Client: My target is a MerR family transcriptional regulator from Burkholderiales: MLLKIGELAQRTGMTVRTLHHYDKLGLLTPSVRSEAGYRLYNRHDIARLHRIQALRRLDLSLQEIAELIQGDTADLRSVISQQILSLEEQIKQSQELRERLLELDEQLHQNDDLNMDYWLSTLEMMSLRSKYFSPEEIALWRQHKDVHSGKMEMAMQPIVAQIRAYMDAKMAPSEPQVLVQVQKWLENVHQSVPNPALLKKFADMHRDEPSIQAMSGVDNAMMDYINIAAIEIRYQIYRRYLSEDECQYFRPSFMRNMDHWTALFIDLKKFIDAGIAATDPIALKRIQDWRTMFLDAWGNRVETVQKIRQIHEKEPRLTIGGGLSQEVLDYAVTGIRFMEAQQHASAPSSVPDQVNRANKPTKPAKSIRKKSTKT

My starting minibinder is: SGLSDEEIDEILDQMKDLVAQLMELQDKMERQGGATPAERREYRRLAREFIQKYAIWALNSGFLLFRRYVQFF

This is the structural model for those sequences.
Amino acid sequence: MLLKIGELAQRTGMTVRTLHHYDKLGLLTPSVRSEAGYRLYNRHDIARLHRIQALRRLDLSLQEIAELIQGDTADLRSVISQQILSLEEQIKQSQELRERLLELDEQLHQNDDLNMDYWLSTLEMMSLRSKYFSPEEIALWRQHKDVHSGKMEMAMQPIVAQIRAYMDAKMAPSEPQVLVQVQKWLENVHQSVPNPALLKKFADMHRDEPSIQAMSGVDNAMMDYINIAAIEIRYQIYRRYLSEDECQYFRPSFMRNMDHWTALFIDLKKFIDAGIAATDPIALKRIQDWRTMFLDAWGNRVETVQKIRQIHEKEPRLTIGGGLSQEVLDYAVTGIRFMEAQQHASAPSSVPDQVNRANKPTKPAKSIRKKSTKT
Amino acid sequence: SGLSDEEIDEILDQMKDLVAQLMELQDKMERQGGATPAERREYRRLAREFIQKYAIWALNSGFLLFRRYVQFF
């Protein structure tokens, strides 16, 4: 059964203009064209349109629907669960506002003046929100929080309080109990991160704004302490597999390149979002920087780099930080594989394959590449 | 939702101006040792306008979520 666009529109209660728009978006592309070039829709196209209509009735945007239908792991239950979490977050925000307004109403009823110190502090926070973030950036953060809100295990305040207690006791950041708490802190930050550019912007604001530090309980001295502990967590994991000599460059390389890694993740994420292939020359230039910095951490020793790929497969904590996602990691690995294939085509068998092995995907699950491409 | 970044920033500026007016009136009433009925009515009018703008701004700017993330990190 094949329908022309007019017949499809009539059967489904849609306009021809809407169906053209869906075709332009790639949301519903006719499977067949007539010899004259007319759009022809088969049974699969009709079923797809019915799914689009059902999702629209659930108040999903066309962009959200396109992501669901083009993804091969998403299903309707996952989309509904995300919408429920988003709605629950909106309800929480409205309740917090209502509570604030009730407090103000009570103050005004009792002849009390507004607490100007409180409202000046609130206006400062409102100004900082406007200084650093757009509404669109906040919306991205809202969407990310809703996806992961059911997986948040602990409030950050107890973790920060314990780290403060360790610092007050003058404990070295390398102490085992410090590393346990810092690992929890890192995991919570990682789960909360929508993308590396927003992480950097929040980190820059946090570094520069004492009022933000006062609210979080994390000042710059604690951030330095946490950063040292984060390096130690990784070093101790690598030392279970590698000698001290093999690891001697890790700490200085990590400290030297920390901001450069974040910048790489931001650039690669931008390329992904713009639809730039990992094999495009602009992407390969940045992926070569990745390769260079990765080798630097291991003294440019081929044998050590070969071991690292196996270690990363066993140790998922090694890929947490800086806003790195599986999507960005897979993109970089694709570009590295391409560069190695080009070298073999141009200079056959003279280049060892150690970079390709060292940069293979490191996640333990290996099968969930499509999760990372949806961010 | 329906407000532009410029509209959101304008509301914030208006709120800053309202706080400045509330503080000036509060200082005047303190120096006098009390408020006239007219001064108390004006204070309540300014305070109501401030609260209305706060509600609009907070619902449209994502401010409550921003505050939560700051406390969370």
């Amino acid at each position: 059964m094949l329908l022309k666009i007019g017949e499809l529109a009539q059967r489904t209660g849609m306009t021809v203009r809407t169906l053209h728009h869906y075709d332009k978006l790639g949301l519903l592309t006719p499977s067949v064209r007539s010899e004259a070039g007319y759009r022809l829709y088969n049974r699969h196209d009709i079923a797809r349109l019915h799914r689009i209509q059902a999702l629209r009735r659930l108040d999903l945007s066309l962009q959200e629907i396109a992501e669901l239908i083009q993804g091969d792991t998403a299903d309707l239950r996952s989309v509904i669960s995300q919408q429920i979490l988003s709605l629950e977050e909106q309800i929480k925000q409205s309740q917090e506002l209502r509570e604030r307004l009730l407090e103000l109403d009570e103050q005004l009823h009792q002849n009390d003046d507004l607490n100007m110190d409180y409202w000046l502090s609130t206006l400062e926070m409102m100004s900082l929100r406007s200084k650093y973030f757009s509404p669109e950036e906040i919306a991205l953060w809202r969407q990310h929080k809703d996806v992961h809100s059911g997986k948040m295990e602990m409030a950050m305040q107890p973790i920060v309080a314990q780290i403060r207690a360790y610092m007050d006791a003058k404990m070295a950041p390398s102490e085992p109990q410090v590393l346990v708490q810092v690992q929890k802190w890192l995991e919570n930050v990682h789960q909360s991160v929508p993308n590396p550019a927003l992480l950097k912007k929040f980190a820059d604001m946090h570094r520069d704004e004492p009022s933000i530090q006062a609210m979080s309980g994390v000042d710059n001295a604690m951030m330095d302490y946490i950063n040292i502990a984060a390096i130690e967590i990784r070093y101790q994991i690598y030392r279970r597999y590698l000698s001290e000599d093999e690891c001697q460059y890790f700490r200085p390389s990590f400290m030297r390149n920390m901001d450069h890694w974040t910048a790489l993740f931001i650039d690669l994420k931008k390329f992904i979002d713009a639809g730039i292939a990992a094999t495009d020359p602009i992407a390969l230039k940045r992926i070569q920087d990745w390769r260079t910095m990765f080798l630097d951490a291991w003294g440019n020793r081929v044998e050590t780099v070969q071991k690292i790929r196996q270690i990363h497969e066993k140790e998922p904590r090694l890929t947490i930080g800086g806003g790195l996602s599986q999507e960005v990691l897979d993109y970089a690995v694709t570009g590295i594989r391409f560069m190695e294939a080009q070298q073999h085509a141009s200079a056959p068998s003279s280049v060892p394959d150690q970079v390709n092995r060292a940069n293979k995907p490191t996640k333990p699950a290996k099968s969930i590449r499509k999760k990372s491409t949806k961010t | 939702s329906g407000l532009s970044d410029e509209e959101i920033d304008e509301i914030l500026d208006q709120m800053k101006d309202l706080v400045a007016q509330l503080m000036e009136l509060q200082d005047k009433m303190e120096r006098q040792g009390g408020a006239t009925p007219a001064e108390r009515r004006e204070y309540r009018r300014l305070a109501r306008e401030f609260i209305q703008k706060y509600a609009i701004w907070a619902l449209n700017s994502g401010f409550l979520l921003f505050r939560r993330y700051v406390q969370f990190f």

Where do they meet?

Consultant: The binder's three helices cover a mostly helical site, rich in hydrophobic target residues such as L97, W119, M126, W141 and F202, with charged D113 and R129 alongside. These structures are models, and every binding outcome is a prediction from them, not a measurement.

Client: Binder F50 rests against target W119. Is F50Y an improvement over the starting design?

Consultant: No, it's a predicted step backward. Tyrosine still meets W119, but binder K16 loses its hydrogen bond to target S127. A hydroxyl may suit this greasy spot poorly.

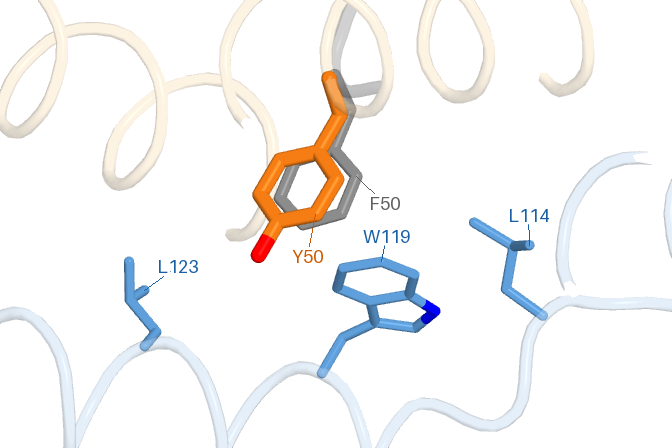
F50Y near target L114, W119 and L123, with the old side chain gray, the new one orange and target residues blue. Throughout, dashed lines are the polar contacts of just the one model drawn; the text follows the consensus of the predictions, so the two can differ.

Client: Binder D5 touches target P135, L22 touches target M116, and Y54 lies against target L97, R100, W119 and M126. What consequence does D5E/L22I/Y54Q have?

Consultant: Predicted binding becomes much weaker, and the mutant has no reliable placement. Losing the well-surrounded ring at 54 is a plausible cause, though the changes come together.

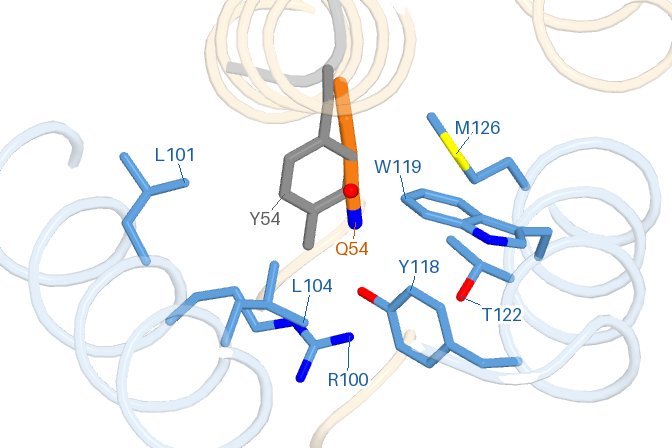
Y54Q among target R100, W119, T122 and M126.

Client: Binder Q26 contacts target D113, and R68 forms a salt bridge with target E89. Good or bad for binding: Q26H/R68K?

Consultant: Bad, by prediction. Histidine meets target M116, while lysine loses the bridge and sits near target K92 and K145. Repulsion between like charges may contribute.

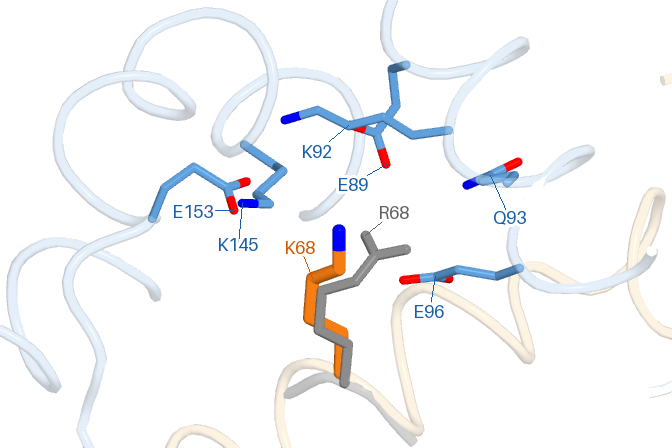
R68K near target E89, K92 and K145.

Client: Binder F63 nestles against target T122, M125 and M126. Does F63G make the binder stick better?

Consultant: No, it makes predicted binding far worse, leaving the pose uncertain. Glycine probably empties a hydrophobic space and loosens the binder's third helix.

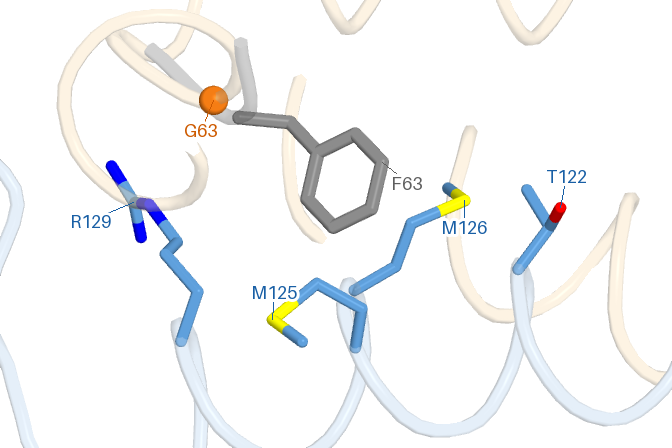
F63G beside target T122, M125 and M126.

Client: Binder D5, I51 and R68 contact target P135, L104 and E89, respectively. In what direction, if any, would D5F/I51L/R68I move binding?

Consultant: Sharply downward, in the prediction. No trustworthy complex emerges to explain it, although this mutant again gives up the arginine's salt bridge.

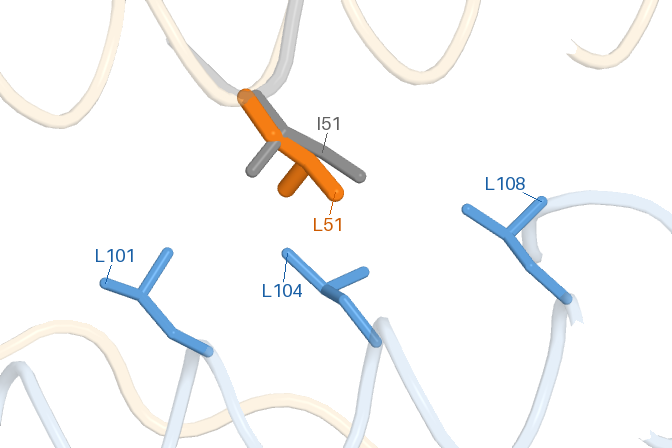
I51L, laid onto the earlier design's pose, near target L101, L104 and L108.

Client: Back to binder F63 and its contacts with target T122, M125 and M126. Is binding impaired by F63D?

Consultant: Yes, modelled binding is impaired, so the starting design remains the running best. Aspartate only grazes target M126 and R129. Like glycine, it presumably cannot replace a large nonpolar surface against the methionines.

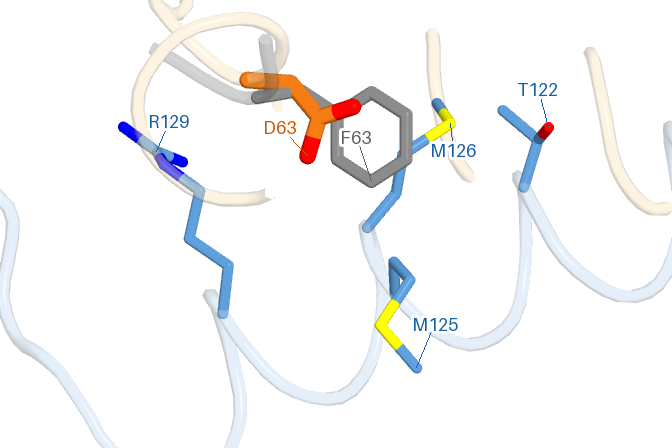
F63D beside target M125, M126 and R129.

Client: Binder L22 and F72 touch target M116 and M156, respectively, while F66 contacts target R129, F133, I138 and M205. Is L22I/F66Y/F72Q an improvement over the running best?

Consultant: No, it's a computed step backward. Isoleucine keeps M116, tyrosine hydrogen-bonds to the backbone of target M125, and glutamine makes only faint contacts. Binder V70 also loses target F202. Lost packing may outweigh the new bond, but no single change can be blamed.

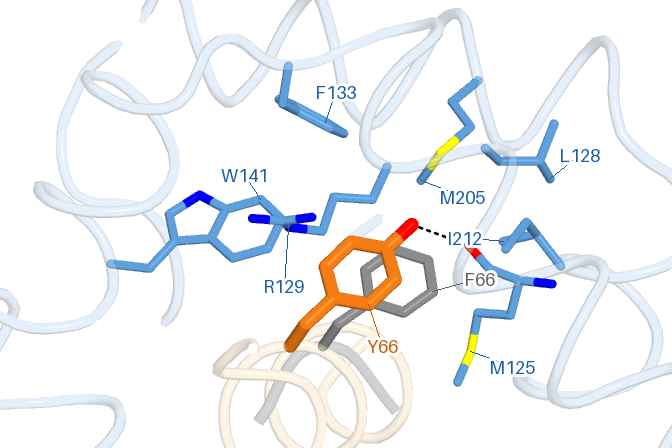
F66Y among target M125, R129, F133 and W141.

Client: Binder W57 leans on target M126 and R129. What consequence does W57Y have?

Consultant: Predicted binding becomes stronger, making this mutant the running best. Tyrosine stays against M126 and hydrogen-bonds to its backbone and to R129, while binder D9 gains a hydrogen bond to target S130. The smaller ring seems to preserve packing while bringing a hydroxyl to polar partners.

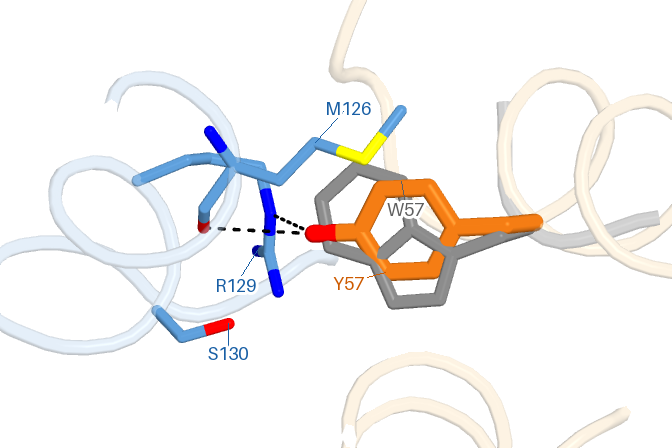
W57Y beside target M126, R129 and S130.

Client: In that design, binder D5 touches target P135, F50 touches target W119, and Y54 spans target L97, R100, W119 and M126. Good or bad: D5T/F50Y/Y54I?

Consultant: Very bad for predicted binding. Y50 hydrogen-bonds to the backbone of W119, but threonine hardly reaches P135 and isoleucine only skims target L104, T122 and M126. A short, branched residue probably cannot fill the space at 54, though F50Y is also unfavorable alone.

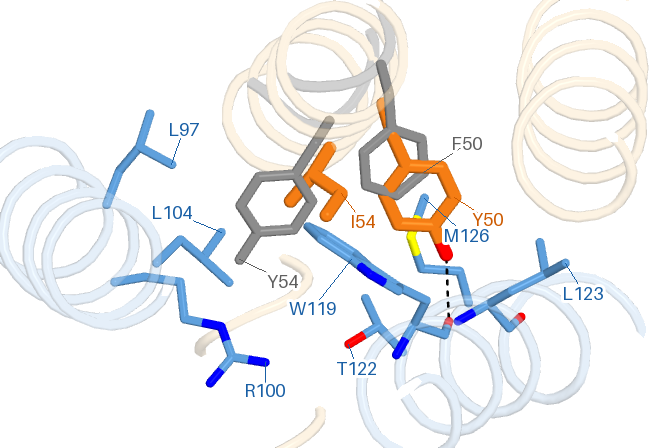
Y54I and F50Y near target L97, R100, W119 and M126.

Client: Binder F50 sits on target W119, and L65 on target I138, W141 and R142. Does F50L/L65F make the binder stick better?

Consultant: Yes, it improves predicted binding, and both changes join W57Y in the running best. Leucine retains W119, while phenylalanine keeps the old neighbors and reaches target K145. The broader ring may cover this patch better, though either change could be responsible.

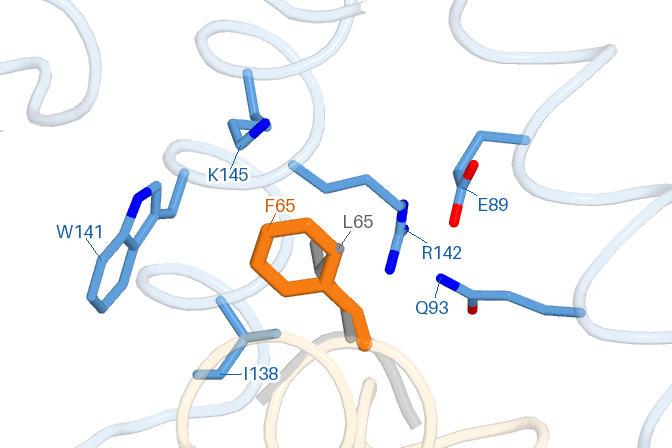
L65F against target I138, W141, R142 and K145.

Client: Binder I8 now touches target P135, Y69 has no consistent partner, and F72 brushes target E153 and M156. Which way, if any, would I8L/Y69L/F72N move binding?

Consultant: Upward, by prediction, and all three are carried forward. L69 settles against target W141 and F202, while L8 and N72 make only glancing contacts. Leucine's fit against those aromatic rings is an attractive explanation, but its effect isn't isolated.

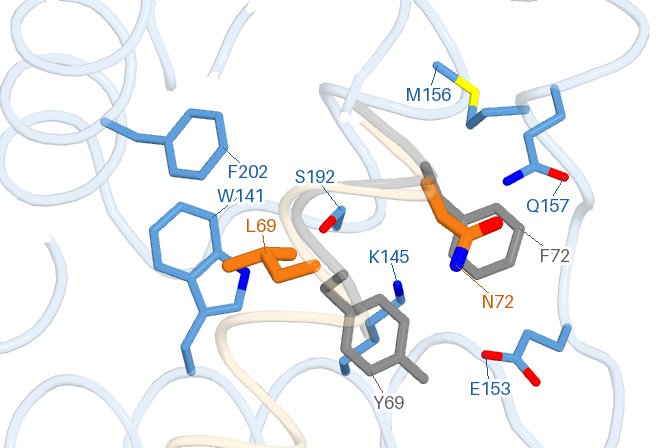
Y69L and F72N near target W141, M156, Q157 and F202.

Client: Binder D5 now grazes target S134 and P135, and L22 still meets target M116. Is binding impaired by D5E/L22I?

Consultant: No, predicted binding is preserved, and the running best stays as it is. Glutamate forms a salt bridge with target R129 and isoleucine contacts target L114 and M116, without evident benefit. This points to Y54Q as the trouble in D5E/L22I/Y54Q, although the background differs.

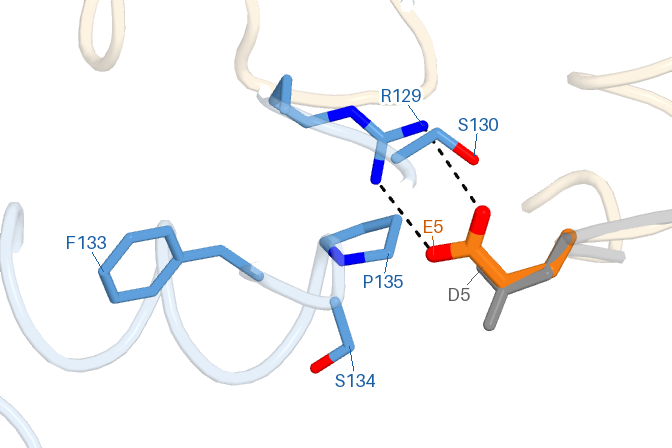
D5E near target R129, S134 and P135.

Client: Binder K16 touches target L123 and bonds to S127, I51 skims the patch around target L104, and Y57 bonds to target M126 and R129. Is K16S/I51M/Y57R an improvement over the running best?

Consultant: No, it's a large predicted step backward. Methionine contacts target L101, L104 and W119, but S16 and R57 have no stable partners, the binder shifts, and its R40 loses a salt bridge to target D113. Losing two hydrogen-bonding anchors probably outweighs the added packing.

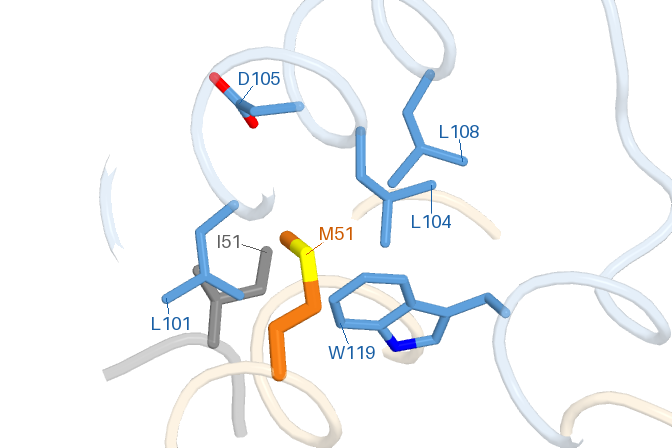
I51M among target L101, L104, L108 and W119.

Client: Binder Y43 touches target D113 and bonds to the L114 backbone, N60 brushes target P135, and Q71 contacts target M215 and, through its backbone, Q157. What consequence does Y43H/N60Y/Q71M have?

Consultant: Essentially none; predicted binding is about unchanged, and the changes aren't kept. H43 and Y60 touch the target only lightly, and M71 retains M215. Binder Q26 picks up a hydrogen bond to target L114's backbone, which may compensate.

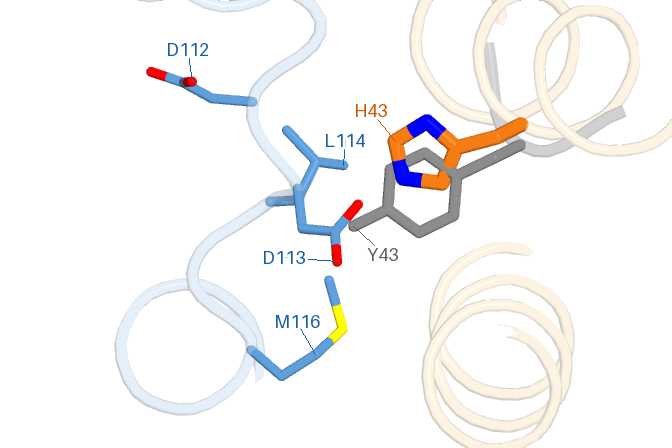
Y43H beside target D112, D113 and L114.

Client: Which design comes out best overall?

Consultant: The one carrying I8L/F50L/W57Y/L65F/Y69L/F72N, predicted to bind far better than the start, with a confidently modelled interface: SGLSDEELDEILDQMKDLVAQLMELQDKMERQGGATPAERREYRRLARELIQKYAIYALNSGFLFFRRLVQNF

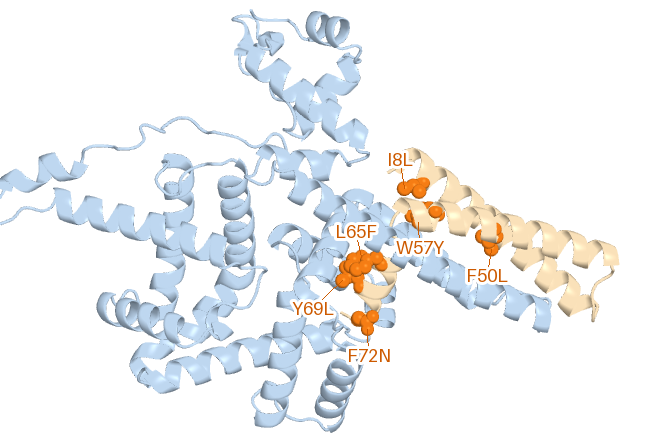
The final complex, with the target pale blue, the binder pale orange and side chains that differ from the start as orange spheres.

Client: So what does this target want from a binder?

Consultant: The predictions favor aromatic rings at binder 54 and 63, against the target surface around W119, M125 and M126, and tyrosine at 57, where the hydroxyl finds target R129 and the M126 backbone. From grouped changes, they also favor leucine at 50 against target W119, and phenylalanine at 65 with leucine at 69 around target W141. Binder K16, F66 and R68 seem worth keeping, with R68 pairing with target E96 in the final model.

They disfavor glycine or aspartate at 63, tyrosine at 50, and combinations that remove the ring at 54 or 57. Binder positions 5, 22, 43, 60 and 71 appear more tolerant. An extra hydrogen bond or salt bridge doesn't guarantee better predicted binding, so look for polar contacts that leave the hydrophobic packing intact.